# Designing a minibinder for a MarR family regulator

The target is a MarR family transcriptional regulator from Eubacteriales. Its site is mostly helical, with aromatic and methionine side chains bordered by polar groups and loops. The binder has 81 residues and three helices.

Target sequence: MNPGKKNSNLLKNTGIHFLEFALGFLSLAKCHYQPSHDMKVNSLPFFALIALDSWADQDYTMSELADKLSITKQQLSHMIKVLEERGLVERIHDTANRRRVYIRICDSGREMMNQMKQEMLSSTLFGLRAYTPEELASMDECLCRLMELMKKFNCETDEPAKNVSV

Starting binder: SLSEEEERKIVIAFLAFLLFVKAISGAGGDDDDDKSTSFALYLFMAAIDMLNNDDEDEDEEDKELKFKLFLQLAPQAFSKR

Modelled complex:
Amino acid sequence: MNPGKKNSNLLKNTGIHFLEFALGFLSLAKCHYQPSHDMKVNSLPFFALIALDSWADQDYTMSELADKLSITKQQLSHMIKVLEERGLVERIHDTANRRRVYIRICDSGREMMNQMKQEMLSSTLFGLRAYTPEELASMDECLCRLMELMKKFNCETDEPAKNVSV
Amino acid sequence: SLSEEEERKIVIAFLAFLLFVKAISGAGGDDDDDKSTSFALYLFMAAIDMLNNDDEDEDEEDKELKFKLFLQLAPQAFSKR
């Protein structure tokens, strides 16, 4: 028997199981991780809110934020308008230069983000309570192993020290 | 032969799975991991909603922008700074 054929079958079966698991998990997640917030999480403004929460170490003007997100100021302006109307972000005038306006996530915006996080974590932990300690240990080992292996998966061949010299 | 939209959904689904794994692996972790875990979790929620709510009324330009922003932000959940 050619070992290459056995390896090819292993590769194919692993690929099939990987896709089946991913689709099965996402089907389960789509059913069980339904946010109860007013704001639609897949909306364009929500991405701006994520960015503002993540980069909250400083205030940004509309231009700076648009540059950092690699989108136009017009695109960002539409997103910020929605967030502002919902009280999730605010405009802050510079005390030294009142024509300079910064965009900042409000406390209500942070609270909404935190509540969404807590609901998701609670749902996850609640689902995991169905498992015995031995099953949890096995699952944790698999998840950690999978995360490490996945670094290789995004490989467009990691030797792209591929000198595309002209 | 997959359509461009079907290809986007596969990418979103795959990244969503990875984001979920990242988020739960840090759930009981240290303070430094909490910010990375929160980031991964928010993006996972966005990805799930993008997969669930295929809004036919949504402008194709807006769909493309959402995908662009997702692809710009999602890999940062896995990067070391």
């Amino acid at each position: 028997m050619n070992p290459g054929k056995k390896n090819s079958n292993l590769l194919k079966n692993t690929g099939i199981h990987f896709l089946e698991f991913a689709l099965g998990f996402l089907s389960l997640a789509k059913c069980h991780y339904q946010p109860s917030h007013d704001m639609k999480v897949n909306s364009l403004p929500f991405f701006a809110l994520i960015a503002l929460d993540s980069w909250a170490d400083q205030d940004y003007t509309m231009s700076e934020l648009a540059d950092k997100l690699s989108i136009t100021k017009q695109q960002l302006s539409h997103m910020i308008k929605v967030l502002e109307e919902r009280g999730l972000v605010e405009r802050i005038h510079d005390t030294a230069n009142r024509r300079r306006v910064y965009i900042r996530i409000c406390d209500s915006g942070r609270e909404m983000m935190n509540q969404m996080k807590q609901e998701m974590l609670s749902s996850t932990l609640f689902g995991l309570r169905a498992y015995t300690p031995e099953e949890l240990a096995s699952m944790d080992e698999c998840l950690c192993r999978l995360m490490e292996l996945m670094k290789k998966f995004n490989c467009e061949t990691d030797e792209p020290a591929k000198n595309v010299s002209v | 032969s997959l359509s461009e939209e079907e290809e986007r959904k596969i990418v979103i689904a795959f990244l969503a799975f990875l984001l979920f794994v990242k988020a739960i692996s840090g759930a009981g972790g240290d303070d430094d991991d909490d910010k990375s875990t929160s980031f991964a979790l928010y993006l996972f929620m966005a990805a799930i909603d993008m997969l669930n709510n295929d809004d036919e009324d949504e402008d194709e330009e807006d769909k493309e922008l959402k995908f662009k922003l997702f692809l710009q932000l999602a890999p940062q959940a896995f990067s070391k700074r």

Every structure and every effect on binding described here is computed, not measured. Each candidate makes replacements in the binder and is compared with the working design, the best so far.

## Candidate 1: isoleucine 24 to proline, lysine 35 to serine

What do these replacements in helices 1 and 2 do?

Result: Predicted binding is about unchanged, so the starting binder remains the working design. Proline gives up Ile24's contact with target Leu143, while neither residue at 35 steadily touches the target. Both positions seem tolerant.

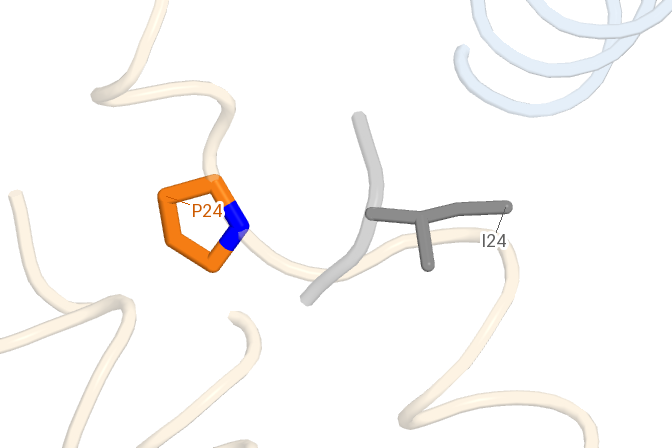
Isoleucine 24 to proline, with the old binder overlaid on the new pose, old side chain gray and new orange; target residues, blue elsewhere, are too distant to draw. Throughout, dashed lines are the polar contacts of just the one model drawn; the text follows the consensus of the predictions, so the two can differ.

## Candidate 2: methionine 45 to arginine, leucine 69 to tyrosine, glutamine 72 to leucine

How does this trio in helices 2 and 3 fare?

Result: It comes out behind in the prediction. Arg45 keeps methionine's contacts with target Met116 and Met120 and hydrogen-bonds to the target's Gln34 backbone. Tyr69 adds target Ile71, and Leu72 settles against target Leu69. Polar groups in greasy surroundings may outweigh these gains.

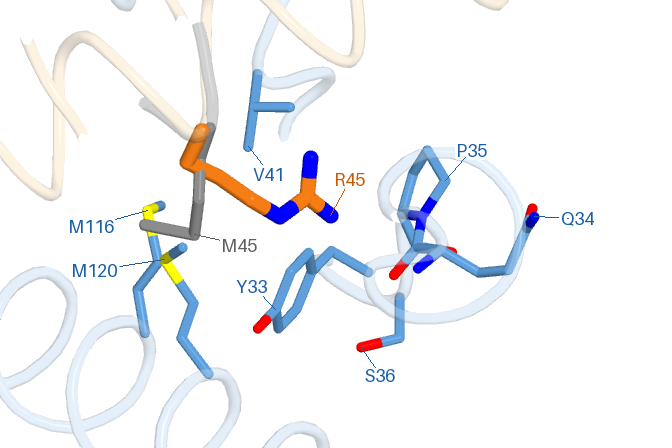
Methionine 45 to arginine, with target Tyr33, Gln34, Met116 and Met120.

## Candidate 3: phenylalanine 39 to tryptophan, leucine 69 to phenylalanine

What happens when both side chains grow?

Result: The pair is expected to hurt greatly, and no reliable pose emerges. Phe39 lay against target Ile50 and Ser54, and binder Leu69 against target Phe47, Leu69 and Met79. Either larger ring might crowd its spot.

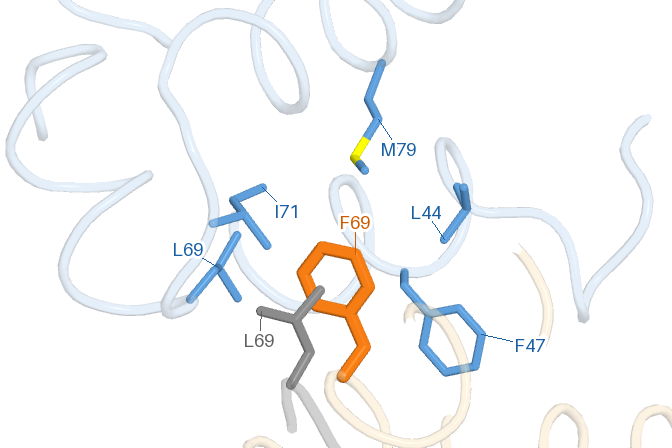
Leucine 69 to phenylalanine, with target Phe47, Leu69 and Met79.

## Candidate 4: tyrosine 42 to arginine, phenylalanine 70 to arginine, leucine 73 to isoleucine

How do two arginines and a leucine isomer fare?

Result: This is expected to be a far weaker binder, with no dependable placement. Tyr42 covered target Ile50 and Met113, Phe70 met target Phe47, and Leu73 met target Trp55. Charges probably suit these nonpolar surfaces poorly.

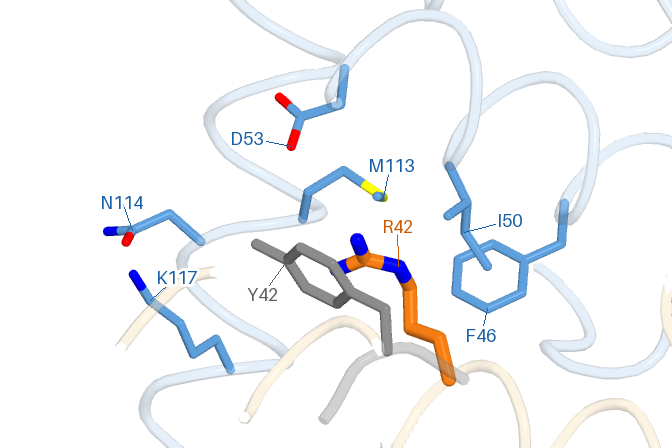
Tyrosine 42 to arginine, overlaid on the earlier pose, with target Ile50, Met113 and Lys117.

## Candidate 5: phenylalanine 17 to isoleucine, leucine 18 to glutamate

What follows from changing these neighbors in helix 1?

Result: The prediction is roughly level. Position 17 trades target Phe21, Phe25 and Leu146 for Phe18 and Ala22, while Glu18 loses leucine's contact with target Met150. This helix appears adaptable.

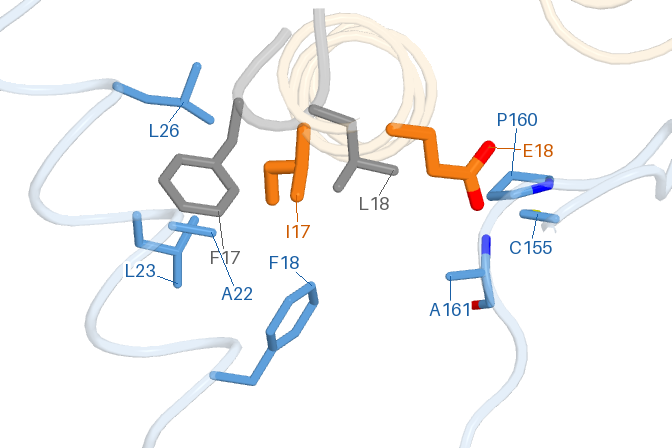
Phenylalanine 17 to isoleucine and leucine 18 to glutamate, with target Phe18, Ala22 and Leu26.

## Candidate 6: phenylalanine 39 to methionine, tyrosine 42 to phenylalanine, asparagine 53 to aspartate

What do these changes in helix 2 and the following loop bring?

Result: They come out ahead in the prediction and give the new working design. Met39 keeps the contacts with target Ile50 and Ser54. Phe42 loses tyrosine's hydrogen bond to the target's Met113 backbone but adds target Phe46 and Met116, suggesting that a plain ring suits this greasy pocket. Asn53 only grazed target Asn42, whereas Asp53 hydrogen-bonds to it and forms a salt bridge with target Lys40. The credit cannot be divided.

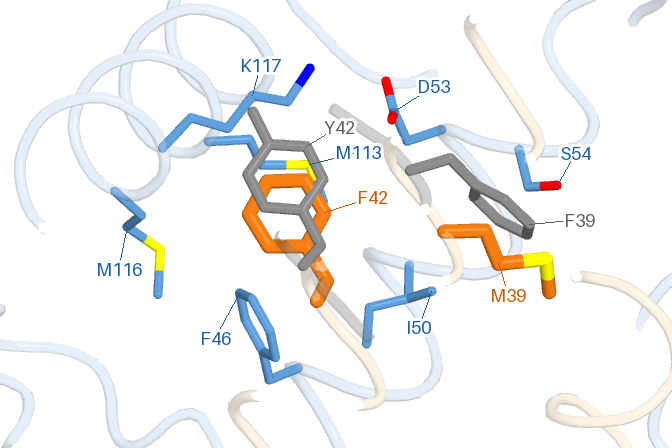
Tyrosine 42 to phenylalanine and phenylalanine 39 to methionine, with target Phe46, Ile50, Ser54 and Met113.

## Candidate 7: leucine 41 to phenylalanine, phenylalanine 44 to glutamine

What if helix 2 gains one ring and loses another?

Result: Little change in binding is predicted, and the working design stays. Phe41 touches target Lys117 and Met120, as leucine did. Gln44 largely gives up phenylalanine's packing against target Phe25, Tyr33 and Met120. The contacts do not explain why this costs so little.

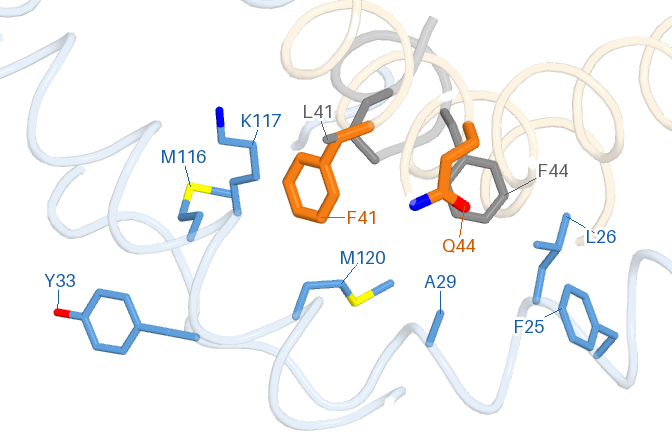
Leucine 41 to phenylalanine and phenylalanine 44 to glutamine, with target Phe25, Tyr33, Lys117 and Met120.

## Candidate 8: aspartate 49 to glycine, lysine 66 to alanine

What does trimming two charged side chains in helices 2 and 3 do?

Result: It is expected to help, and both replacements enter the working design. Gly49 only brushes target Val41 and Asn42, where aspartate packed. Ala66 keeps target Phe47 but gives up lysine's hydrogen bonds to target Asn42. Lys66 also sat near target Lys40, so relief of like-charge repulsion may contribute.

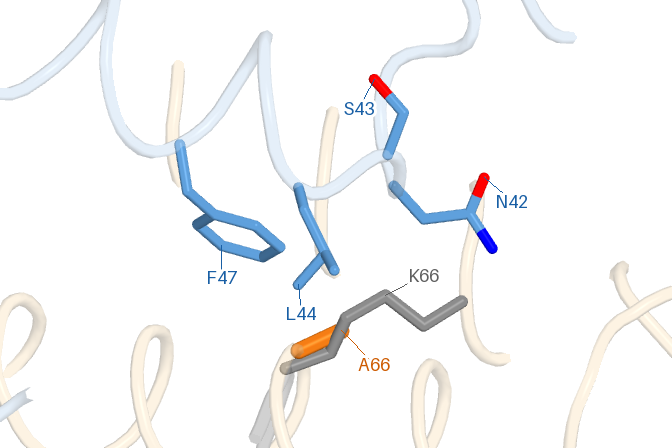
Lysine 66 to alanine, with target Asn42, Ser43, Leu44 and Phe47.

## Candidate 9: leucine 41 to methionine, phenylalanine 42 to tryptophan, aspartate 62 to leucine

How do three hydrophobic replacements in helices 2 and 3 fare?

Result: This is expected to be a weaker binder. Met41 keeps leucine's partners, but Leu62 scarcely reaches target Leu44, which aspartate contacted. Trp42 adds target Met116 while binder Met45 loses it, so the larger ring may displace a neighbor.

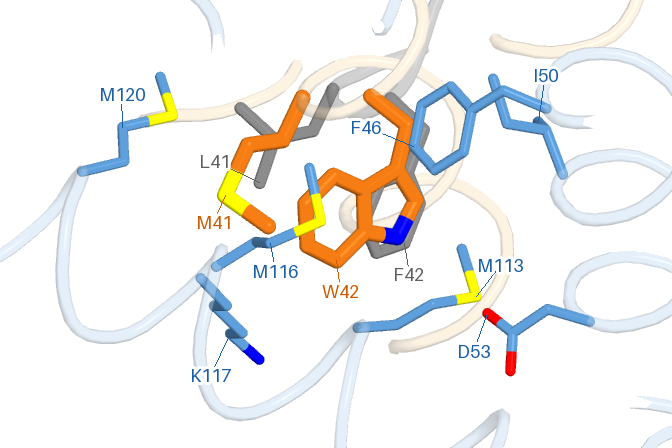
Phenylalanine 42 to tryptophan and leucine 41 to methionine, with target Phe46, Ile50, Met116 and Met120.

## Candidate 10: phenylalanine 44 to tyrosine, alanine 46 to lysine

What do an added hydroxyl and a charge do in helix 2?

Result: The candidate falls far behind in the prediction. Tyr44 loses target Tyr33. Ala46 simply touched target Phe47, whereas lysine also hydrogen-bonds to the backbone of target Val41, Asn42 and Ser43. Burying its charge may cost more than those bonds repay.

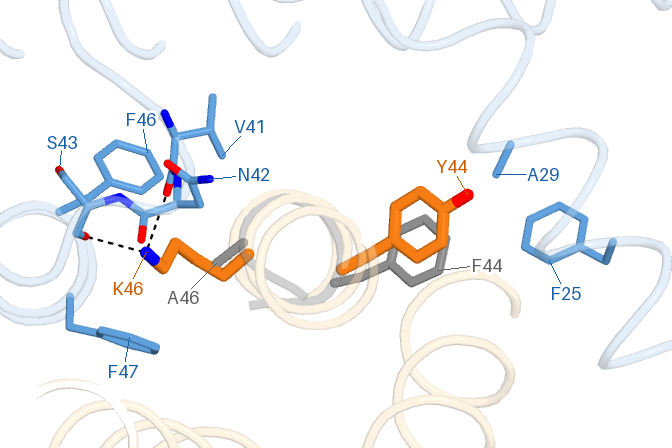
Alanine 46 to lysine and phenylalanine 44 to tyrosine, with target Phe25, Val41, Asn42 and Phe47.

## Candidate 11: isoleucine 48 to proline, methionine 50 to lysine, phenylalanine 70 to isoleucine

How do helices 2 and 3 take these changes?

Result: They are expected to hurt badly, leaving no trustworthy pose. Ile48 touched target Ala29, while Met50 and Phe70 both met target Phe47. Proline may disrupt helix 2, and the other replacements may spoil the packing around that ring.

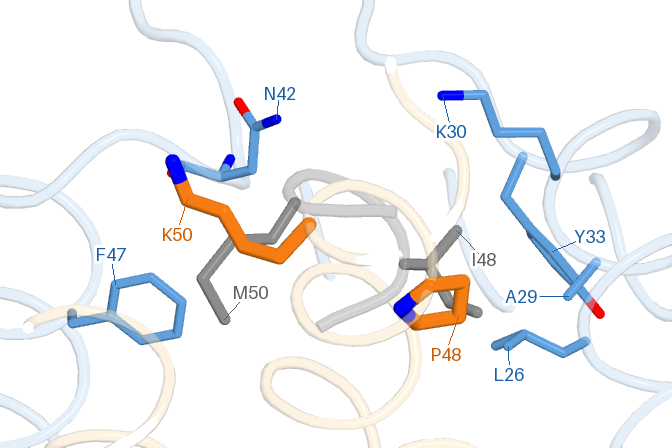
Isoleucine 48 to proline and methionine 50 to lysine, with target Ala29, Asn42 and Phe47.

## Candidate 12: glycine 49 to aspartate, leucine 51 to isoleucine

What happens with this pair near the end of helix 2?

Result: It comes out behind in the prediction. Asp49 regains packing on target Val41 and Asn42 and hydrogen-bonds to the latter. Position 51 shifts from target Lys30 to Leu26, and binder Asn52 loses its hydrogen bond to Lys30's backbone. Either replacement could be unsettling this helix end.

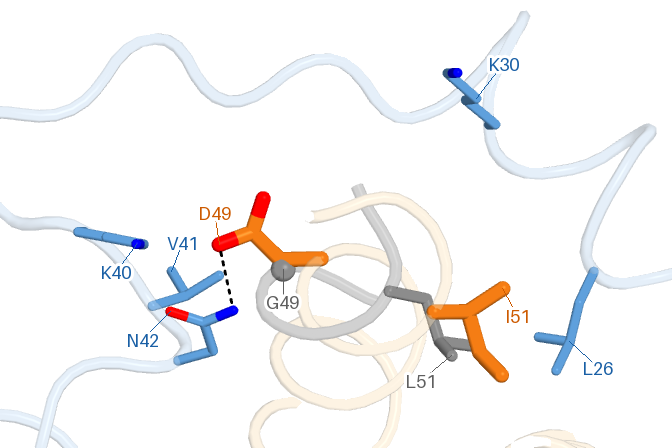
Glycine 49 to aspartate and leucine 51 to isoleucine, with target Leu26, Lys30, Val41 and Asn42.

## Candidate 13: alanine 13 to serine, methionine 45 to asparagine, leucine 51 to tyrosine

What do three more polar residues in helices 1 and 2 bring?

Result: A weaker binder is expected. Ser13 picks up target Leu23, and Tyr51 meets target Leu26 instead of Lys30. Asn45 loses target Met116, and is probably too short and polar to stand in for methionine.

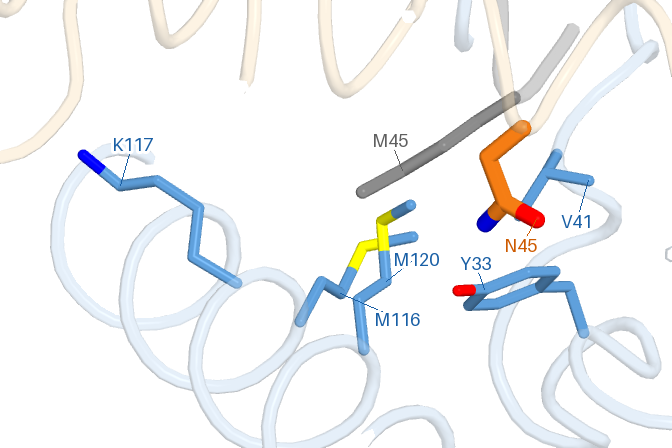
Methionine 45 to asparagine, with target Val41, Met116 and Met120.

## Candidate 14: leucine 43 to tyrosine, glutamine 72 to glutamate

How does this pair in helices 2 and 3 fare?

Result: It is expected to hurt greatly. Tyr43 keeps leucine's partners, target Phe47 and Ile50, and position 72 remains marginal. Binder Leu65, Lys68 and Leu69 each lose a contact, so tyrosine's bulk may be shifting helix 3, though the new charge could also matter.

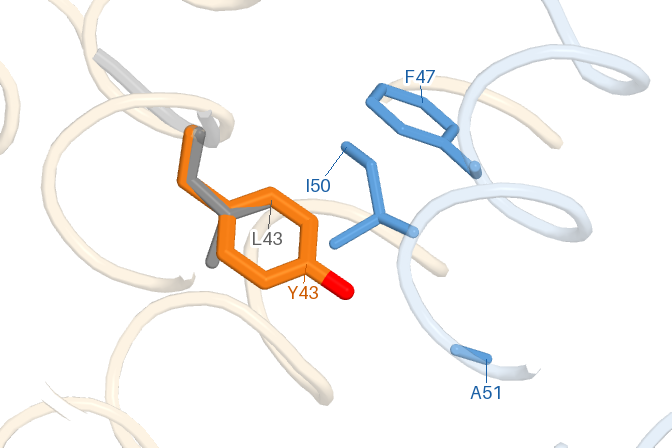
Leucine 43 to tyrosine, with target Phe47, Ile50 and Ala51.

## Candidate 15: phenylalanine 44 to glycine, leucine 65 to tyrosine, glutamine 76 to methionine

What if helix 2 loses a ring and helix 3 gains one?

Result: The prediction puts this far behind. Gly44 loses all steady target contact and may destabilize its helix. Tyr65 adds target Ile71 and a hydrogen bond to target Gln75. Met76 still touches target Trp55, but without glutamine's hydrogen bond.

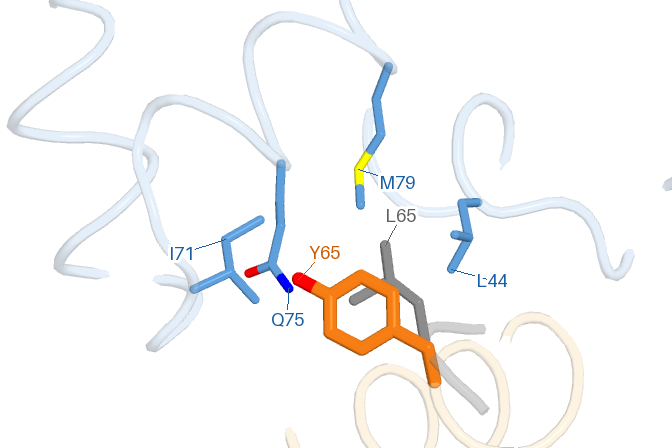
Leucine 65 to tyrosine, with target Leu44, Ile71, Gln75 and Met79.

## Candidate 16: phenylalanine 20 to leucine, leucine 69 to serine

What do smaller side chains in helices 1 and 3 do?

Result: This is expected to be a much weaker binder. Leu20 retains target Phe25. Ser69 keeps target Phe47 and gains a backbone hydrogen bond, but stops packing against target Leu69, Ile71 and Met79, probably leaving that hydrophobic pocket underfilled.

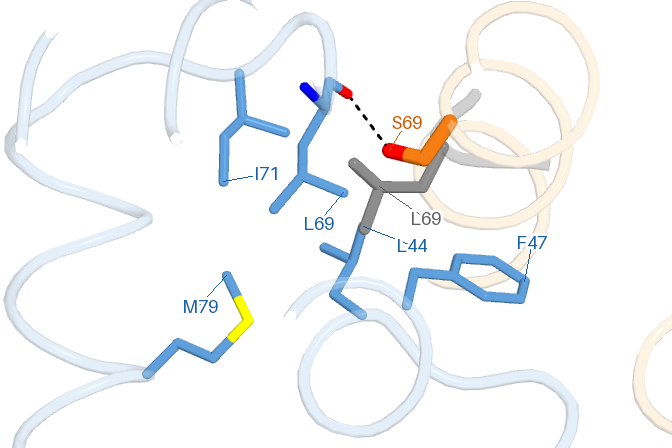
Leucine 69 to serine, with target Phe47, Leu69, Ile71 and Met79.

## Candidate 17: phenylalanine 17 to leucine, phenylalanine 42 to asparagine, methionine 45 to tyrosine

How do these exchanges in helices 1 and 2 fare?

Result: They are expected to hurt. Leu17 trades target Phe18 and Phe21 for Leu26. Tyr45 gains hydrogen bonds to the backbone of target Met116 and Met120. Asn42 loses target Phe46 and Lys117, plausibly because it cannot fill the ring's space.

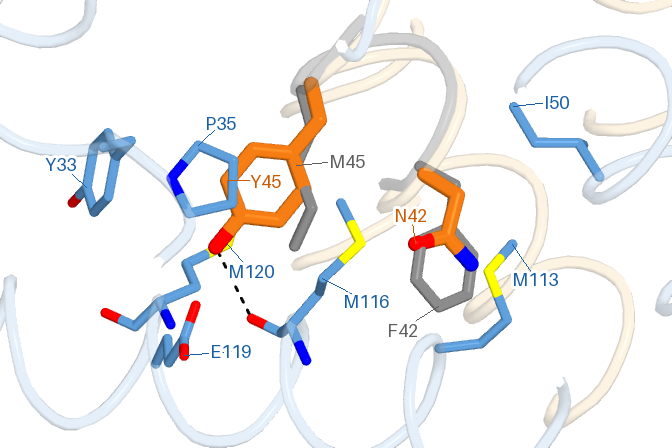
Methionine 45 to tyrosine and phenylalanine 42 to asparagine, with target Tyr33, Ile50, Met113 and Met116.

## The final design

Candidate 8 is the best overall and comes out far ahead of the start in the prediction, with a confidently modelled interface. It carries Met39, Phe42, Gly49, Asp53 and Ala66.

Final binder: SLSEEEERKIVIAFLAFLLFVKAISGAGGDDDDDKSTSMALFLFMAAIGMLNDDDEDEDEEDKELAFKLFLQLAPQAFSKR

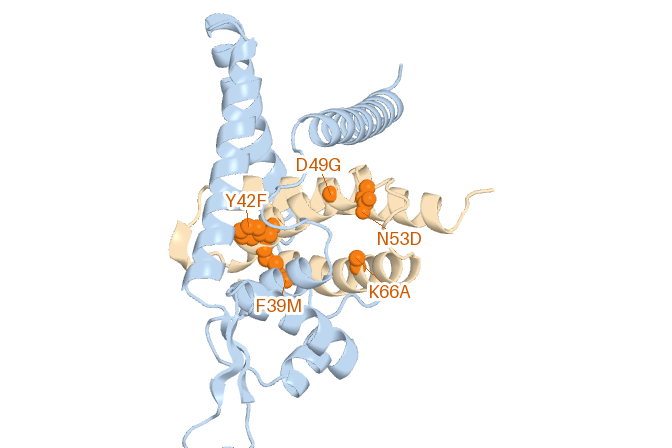
The final complex, target pale blue and binder pale orange, with side chains that differ from the start as orange spheres.

## What this target wants

Because replacements came in groups, preferences at single positions are inferences. The predictions favor a nonpolar core on binder helices 2 and 3: Phe42 against target Phe46, Ile50 and Met113, and Met45 against target Met116 and Met120. Binder Leu43, Ala46, Met50, Ala66, Leu69 and Phe70 surround target Phe47. Fit seems to matter, since candidates with larger or smaller residues at binder position 69 all fell behind.

At the rim, the predictions favor binder Asp53 pairing with target Lys40, together with small, uncharged residues at 49 and 66. Binder positions 17, 18, 24 and 41 appear more forgiving, and 44 accepted glutamine in one pairing.

The predictions argue against charges in the core, oversized rings at 39, 42 or 43, proline within helix 2, and trading hydrophobic packing for extra hydrogen bonds.